Engineer: The binder covers a mostly helical surface, edged by strands and loops, on a PadR family transcriptional regulator from Halobacteria.

The target sequence is: MDDLTGFQRDLLYVIAGADQPSGQTVKAEIESYYRSDINHGRLYPNLDTLVNKGLVDKGQHDRRTNYYEISDDGRRSIDERQQWEQQYV

The starting 89-residue minibinder is: MTKEEFLRLLYKAFGNELADFYGVSEEDVSVDEFVDLLKEFDSIEELVEVYSRYFERAEDENAKEAFREIKEAAEKGELKELFEELKSR

The two are predicted to dock like this:
Amino acid sequence: MDDLTGFQRDLLYVIAGADQPSGQTVKAEIESYYRSDINHGRLYPNLDTLVNKGLVDKGQHDRRTNYYEISDDGRRSIDERQQWEQQYV
Amino acid sequence: MTKEEFLRLLYKAFGNELADFYGVSEEDVSVDEFVDLLKEFDSIEELVEVYSRYFERAEDENAKEAFREIKEAAEKGELKELFEELKSR
Repeated sequence: MDDLTGFQRDLLYVIAGADQPSGQTVKAEIESYYRSDINHGRLYPNLDTLVNKGLVDKGQHDRRTNYYEISDDGRRSIDERQQWEQQYV
Repeated sequence: MTKEEFLRLLYKAFGNELADFYGVSEEDVSVDEFVDLLKEFDSIEELVEVYSRYFERAEDENAKEAFREIKEAAEKGELKELFEELKSR
């Protein structure tokens, strides 16, 4: 978690809270929170970074729709962050 | 390389991700979506730099090969005019 940008952290939370979201679903949730548009070139390279760090698993449904899912390591990272945050909020 | 060949490579490389990004079928991804993608970048070299690791890690071999062809053409200086032409649409 400490090696993530704020945007990557927000993506991780959105993915953890959704049921196998597509890229469009992740985009919509982030844009709703930020109240601004998110470019394709910002979204997909950062999702790939989360997958490469082992925090998110990526798959495809049989129709080439991408989906993302929190990994065990990703869930653990969120739990540790939330425990740390509770000391201050 | 021709405009039609470049558009075909863009479709092979980015069609799935753009379909996922806009929440549409890959068949419904049009020239306008590719133009919007290109407009995110100042040059084709910048686009290639942003997506190089993304495609190195990709599992879709057809998309990887299409991106490799785009990258090779960009390195030869062959895409500058086509890139600007499509962006100005």

Analyst: All structures and binding outcomes here are model predictions, so experiments could disagree. Mutations are always in the binder, and the residues they contact are the target's. Each round is compared with the working design, the best so far.

Engineer: The first round changes glutamate 17 to aspartate, glycine 23 to alanine and valine 50 to alanine. Glu17 lies against His40, its backbone hydrogen-bonding to Tyr44; the other two only graze the target. What's the verdict?

Analyst: Unfavorable, with much weaker predicted binding. Asp17 keeps His40 but loses the Tyr44 bond, and Ala23 settles against Gln24. Shortening residue 17 may disturb its seating, though the mutations share the result.

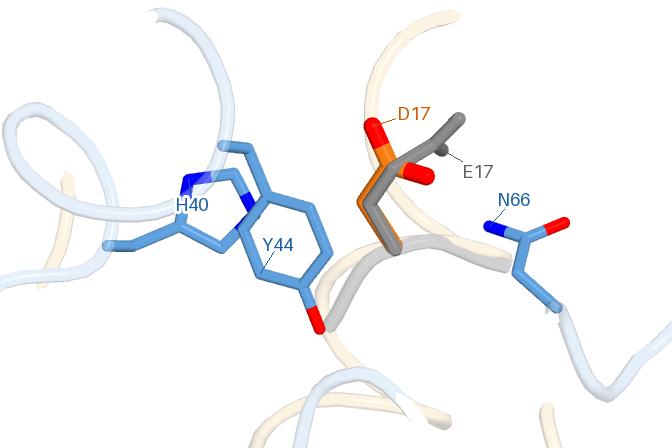
Glutamate 17 to aspartate, with the old side chain gray, the new one orange, and target His40, Tyr44 and Asn66 blue. Throughout, dashed lines are the polar contacts of just the one model drawn; some don't hold up in repeat predictions, and the text doesn't count them.

Engineer: Next come leucine 18 to lysine, glutamate 26 to arginine and tyrosine 51 to arginine. Leu18 touches His40, Glu26 brushes Arg64, and Tyr51 covers His40, Gly41 and Pro45, hydrogen-bonding to the first two. How does recognition change?

Analyst: Predicted recognition worsens sharply, with no reliable placement. Flexible positive side chains probably substitute poorly for the leucine and ring around His40.

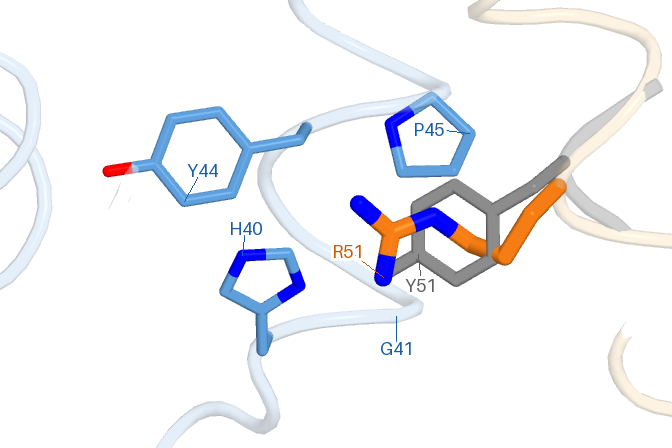
Tyrosine 51 to arginine, overlaid on the earlier pose beside target His40, Gly41 and Pro45.

Engineer: Take leucine 18 to lysine, aspartate 20 to lysine and valine 50 to arginine. Asp20 hydrogen-bonds to Tyr44 and the backbones of Gly23 and Gln24. Is a colleague right to expect poorer binding?

Analyst: Yes, predicted binding is far poorer, and the pose is uncertain. Lysine cannot accept hydrogen bonds as aspartate does, which may contribute.

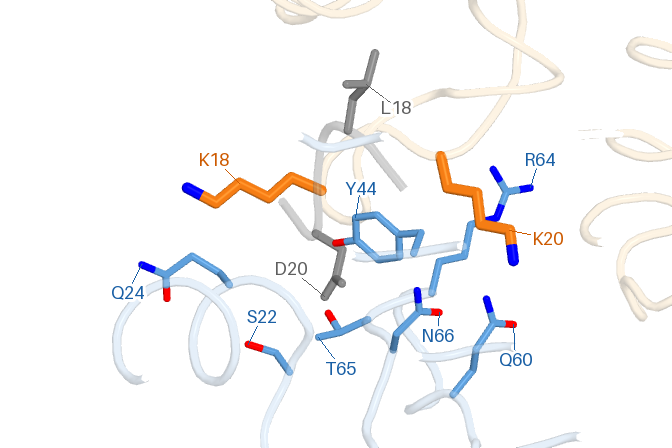
Aspartate 20 to lysine and leucine 18 to lysine, overlaid on the earlier pose near target Gln24, Tyr44 and Asn66.

Engineer: Is phenylalanine 14 to methionine with aspartate 20 to glutamine predicted to give tighter binding, and so worth synthesizing? Phe14 just reaches His40, while Asp20 holds that polar network.

Analyst: No, it is predicted to bind far worse. No convincing complex emerges. Glutamine is polar, but its extra length and missing charge may not suit the site.

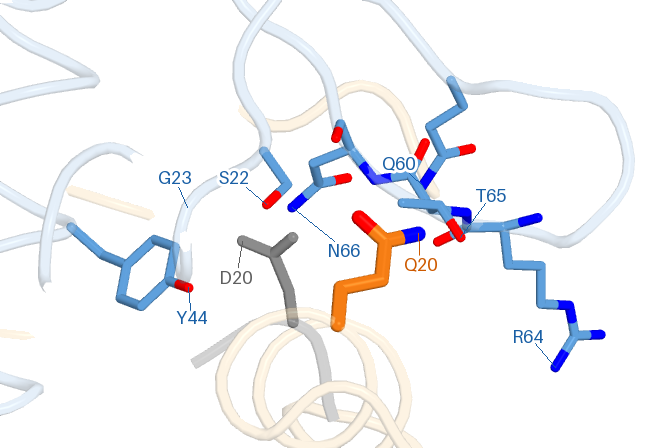
Aspartate 20 to glutamine, overlaid on the earlier pose near target Gly23, Tyr44 and Asn66.

Engineer: Would glutamate 17 to phenylalanine with tyrosine 51 to leucine be a step backward? Both original residues touch His40.

Analyst: Yes, a large one in the prediction, leaving no dependable pose. Leucine lacks tyrosine's flat ring and hydroxyl, and phenylalanine may crowd position 17.

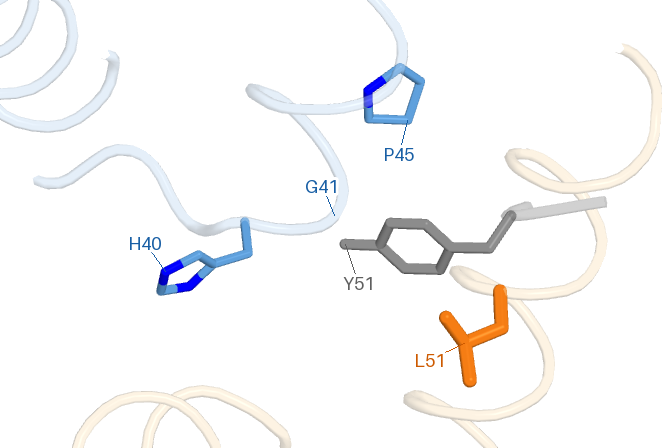
Tyrosine 51 to leucine beside target His40, Gly41 and Pro45.

Engineer: Consider aspartate 20 to glutamate, glutamate 40 to phenylalanine and tyrosine 51 to valine. The binder's Glu40 rests on Asn39 and His40 and hydrogen-bonds to the backbones of His40 and Gly41. The verdict?

Analyst: Unfavorable: computed binding falls steeply and the placement is unresolved. Three hydrogen-bonding residues change together, so none can be blamed alone.

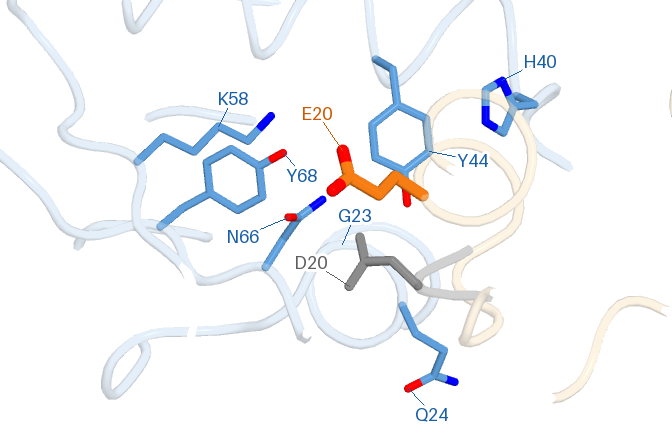
Aspartate 20 to glutamate, overlaid on the earlier pose near target Gly23, Gln24 and Tyr44.

Engineer: How do valine 50 to threonine and arginine 53 to alanine affect recognition? Val50 skims Gly41 and Pro45, and Arg53 skims Asp48.

Analyst: Predicted recognition improves, and this becomes the working design. Both positions remain marginal contacts, and the binder's Tyr51 even loses its bond to the His40 backbone. The contacts don't explain the gain.

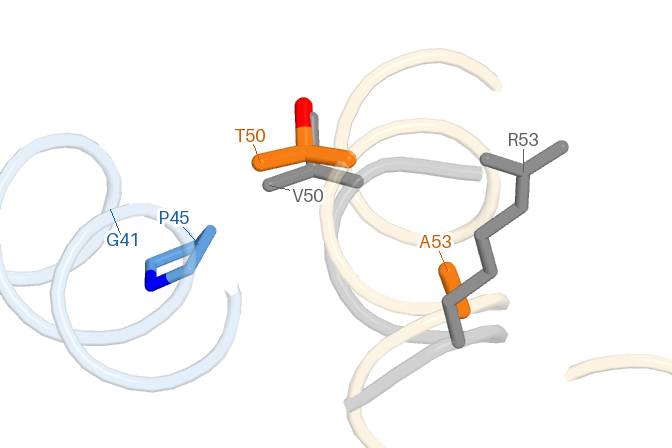
Valine 50 to threonine and arginine 53 to alanine, with target Gly41 and Pro45.

Engineer: Now tyrosine 54 to methionine and lysine 80 to serine. Tyr54 lies against Tyr44 and Asp48; Lys80 has no lasting contact. Is my colleague right that this is expected to bind more poorly?

Analyst: No, it is predicted to bind more strongly, and both mutations carry forward. Met54 keeps the same partners, and the binder's Glu17 now also packs against Tyr44. A flexible, nonpolar side chain may fit that ring better, though Ser80 could contribute indirectly.

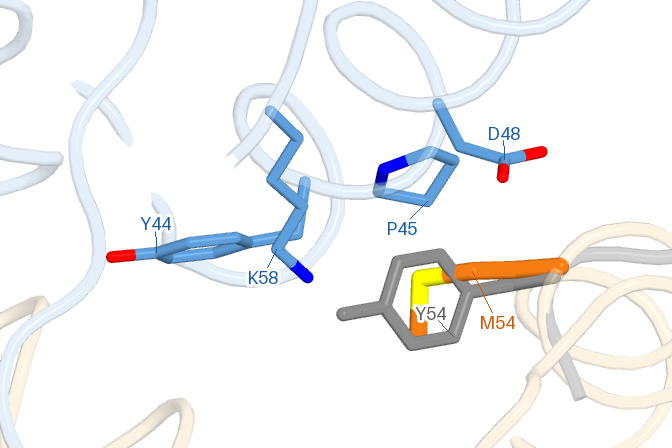
Tyrosine 54 to methionine beside target Tyr44, Pro45 and Asp48.

Engineer: Is asparagine 16 to phenylalanine with leucine 37 to phenylalanine worth making? Asn16 hydrogen-bonds to the Arg64 backbone, and Leu37 touches His40.

Analyst: No, it is predicted to bind worse. Phe16 spreads across Gln60, Arg64, Thr65 and Asn66, while Phe37 stays on His40. The added packing may not repay a lost hydrogen bond on this polar edge.

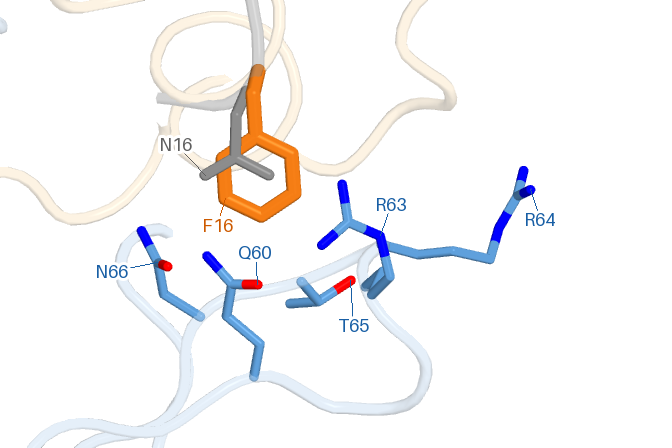
Asparagine 16 to phenylalanine near target Gln60, Arg64, Thr65 and Asn66.

Engineer: Would asparagine 16 to glutamate with phenylalanine 21 to tyrosine set us back? Asn16 has that Arg64 bond, and Phe21 nestles among Lys27, Asn39, His40, Leu43 and Tyr44.

Analyst: It is more like standing still in predicted binding, so the working design stays. Glu16 bonds to Gln60 instead. Tyr21 keeps the packing and adds a bond to the Ile38 backbone, suggesting the pocket accepts either ring.

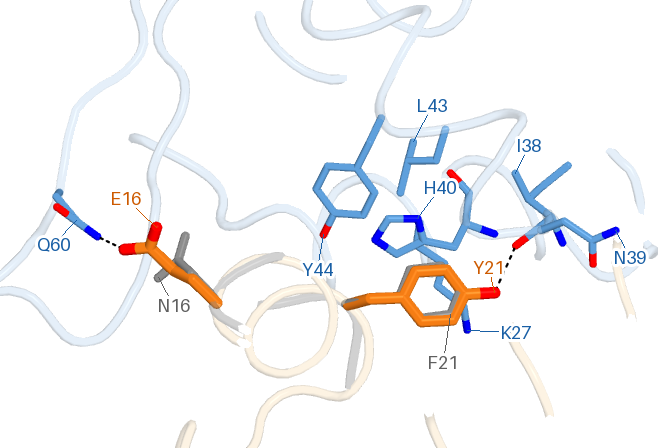
Phenylalanine 21 to tyrosine and asparagine 16 to glutamate, with target Ile38, His40, Tyr44 and Gln60.

Engineer: What's the verdict on aspartate 20 to leucine with glutamate 40 to glutamine? Both acids hydrogen-bond to target backbone.

Analyst: Unfavorable, with far weaker predicted binding and no trustworthy pose. Leucine's side chain cannot hydrogen-bond, and removing the charge at 40 may add to the cost.

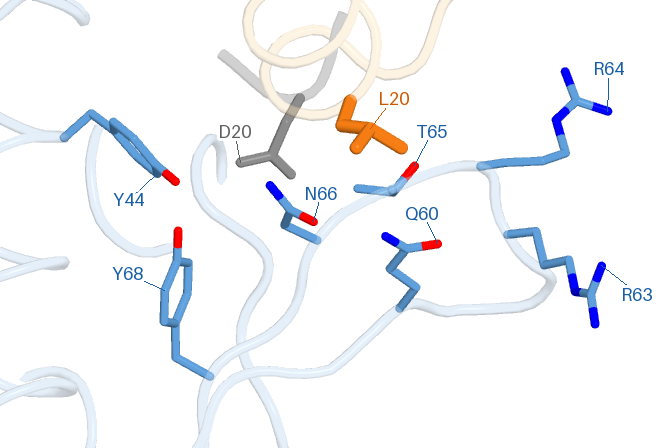
Aspartate 20 to leucine near target Tyr44, Arg64 and Asn66.

Engineer: How does recognition respond to leucine 18 to isoleucine and aspartate 20 to glutamate? The originals meet His40 and the Gly23, Gln24 and Tyr44 cluster, respectively.

Analyst: It worsens in the model. Ile18 still touches His40, but Glu20 keeps only the Tyr44 bond. The binder's Phe21 and Tyr22 also lose backbone bonds to Tyr44 and Gln24. The charge is preserved, so aspartate's short reach probably matters.

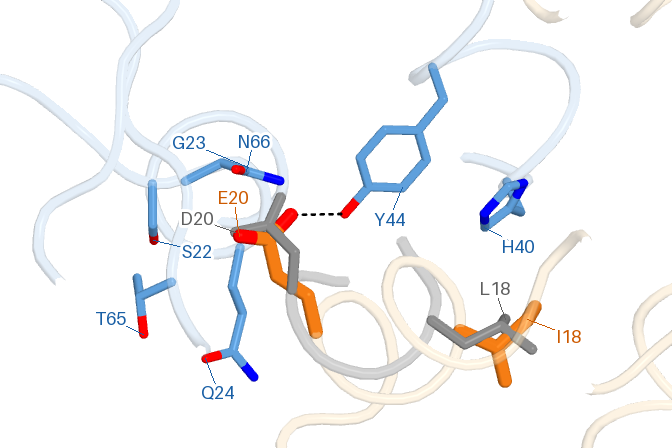
Aspartate 20 to glutamate and leucine 18 to isoleucine, with target Gly23, Gln24, His40 and Tyr44.

Engineer: Next are glutamate 40 to glutamine and tyrosine 51 to phenylalanine, where both originals hydrogen-bond to His40 and Gly41. Does predicted binding suffer, as my colleague thinks?

Analyst: Yes, heavily. Gln40 retains its backbone bonds but stops packing on His40. Phe51 keeps the packing without the hydrogen bonds, and the binder's bonds to Gln24 disappear. The hydroxyl plausibly helps position the binder, though the charge at 40 changes too.

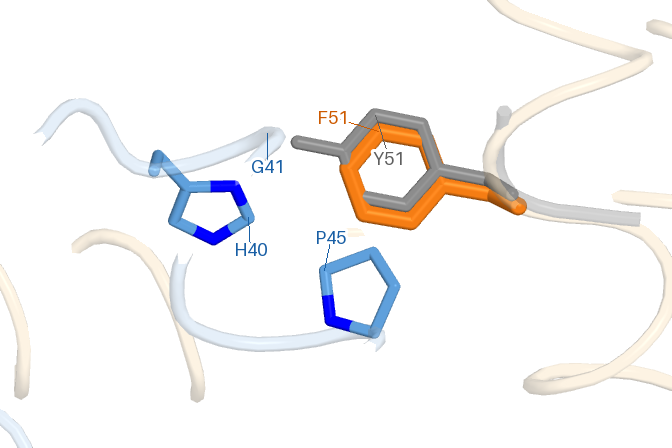
Tyrosine 51 to phenylalanine beside target His40, Gly41 and Pro45.

Engineer: Is phenylalanine 21 to leucine with tyrosine 51 to asparagine worth synthesizing? Those rings fill the pocket by Leu43 and cover Gly41 and Pro45.

Analyst: No, it is expected to bind much worse, and no clear docking emerges. Smaller side chains likely leave both surfaces underfilled.

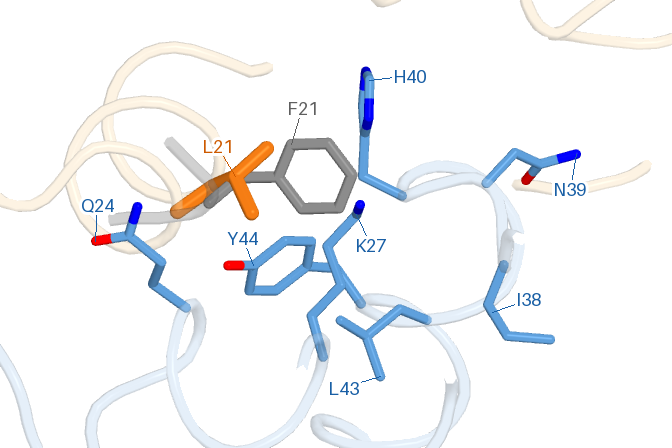
Phenylalanine 21 to leucine among target Lys27, Asn39, His40, Leu43 and Tyr44.

Engineer: Would glutamate 17 to tyrosine with glutamate 40 to serine be a step backward? Both glutamates lie against His40.

Analyst: Yes, predicted binding drops greatly. The pose shifts: Tyr17 touches only Tyr44, Ser40 bonds to Asn39, Gly41 and Arg42, and the binder's Asp20 lets go of Gly23 and Gln24. The new contacts apparently cannot replace the original arrangement.

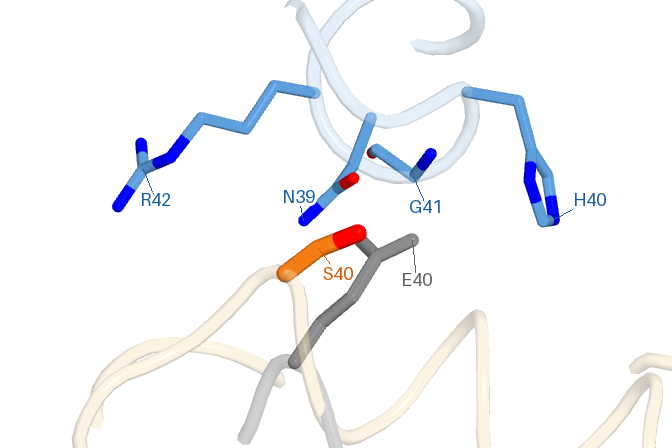
Glutamate 40 to serine near target Asn39, His40, Gly41 and Arg42.

Engineer: And the verdict on glutamate 40 to leucine with tyrosine 51 to phenylalanine, again at the residues bonding to His40 and Gly41?

Analyst: Unfavorable, with far weaker computed binding and an undetermined pose. Nonpolar replacements probably leave the target's backbone groups without partners.

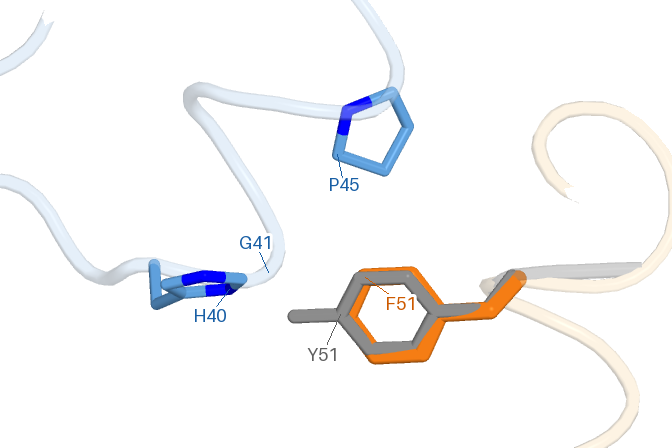
Tyrosine 51 to phenylalanine, overlaid on the earlier pose beside target His40, Gly41 and Pro45.

Engineer: How do glutamate 17 to glutamine, phenylalanine 34 to leucine and glutamate 61 to leucine alter recognition? Glu17 contacts His40 and Tyr44; the others have no consistent target contact.

Analyst: Predicted recognition improves, making this the working design. Gln17 preserves the packing and the backbone bond to Tyr44. Unlike aspartate or the aromatics, it retains glutamate's shape. Unchanged contacts don't explain the gain, which could also come from either leucine.

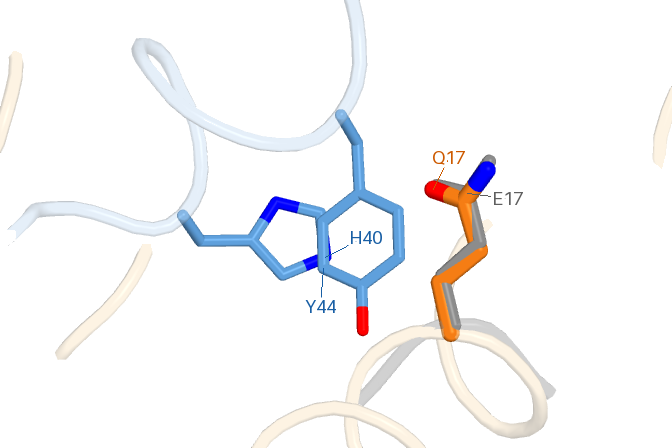
Glutamate 17 to glutamine beside target His40 and Tyr44.

Engineer: Take glutamate 40 to alanine and arginine 57 to methionine. Glu40 holds its backbone bonds, while Arg57 salt-bridges to Asp48 and touches Asn52. Is my colleague right to expect poorer binding?

Analyst: Yes, far poorer in the prediction. Ala40 touches only Asn39, Met57 makes no stable contact, and the binder's Tyr51 stops packing on His40. Losing either polar anchor could be responsible.

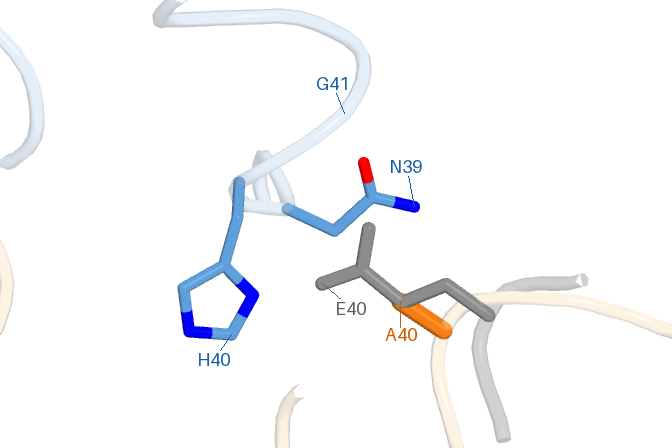
Glutamate 40 to alanine near target Asn39, His40 and Gly41.

Engineer: Is methionine 54 to arginine with aspartate 60 to glutamate worth making? Met54 rests on Tyr44 and Asp48, and the binder's Asp60 has no regular contact.

Analyst: No, its modelled binding is far worse, with no credible pose. Despite the nearby Asp48, this spot may prefer uncharged packing, which tyrosine and methionine both supply.

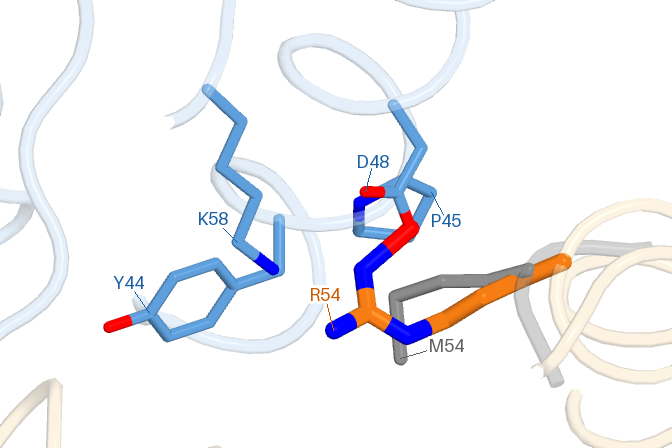
Methionine 54 to arginine near target Tyr44, Asp48 and Lys58.

Engineer: Which design comes out best?

Analyst: The one from round 17, with a confidently modelled interface and far better predicted binding than the start. It carries Gln17, Leu34, Thr50, Ala53, Met54, Leu61 and Ser80.

Its sequence is: MTKEEFLRLLYKAFGNQLADFYGVSEEDVSVDELVDLLKEFDSIEELVETYSAMFERAEDLNAKEAFREIKEAAEKGELSELFEELKSR

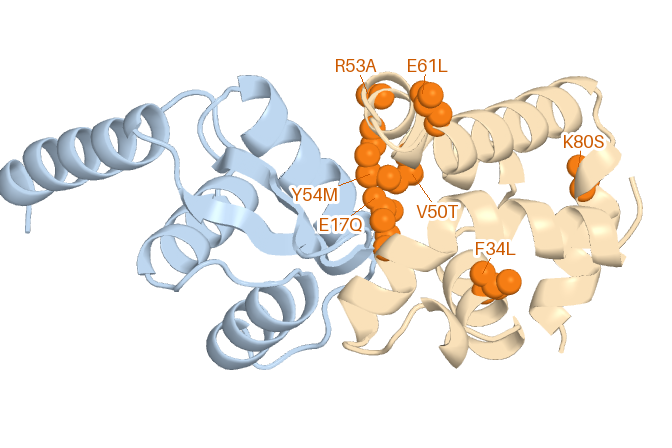
The final complex, with the target pale blue, the binder pale orange and side chains that differ from the start as orange spheres.

Engineer: So what does this target want from a binder?

Analyst: The predictions favor close packing around the target's His40 and Tyr44, fixed by hydrogen bonds to its backbone. On the binder, that means a short aspartate at 20, an aromatic ring at 21, glutamate at 40 and tyrosine, hydroxyl included, at 51. Supporting these are a polar residue at 16, glutamine at 17, leucines at 18 and 37, methionine at 54, and Arg57 paired with the target's Asp48.

They disfavor replacing the polar anchors with nonpolar groups, lengthening residue 20, shrinking the rings at 21 and 51, or putting positive charges at the packing positions. Every round combines mutations, so these preferences remain inferences.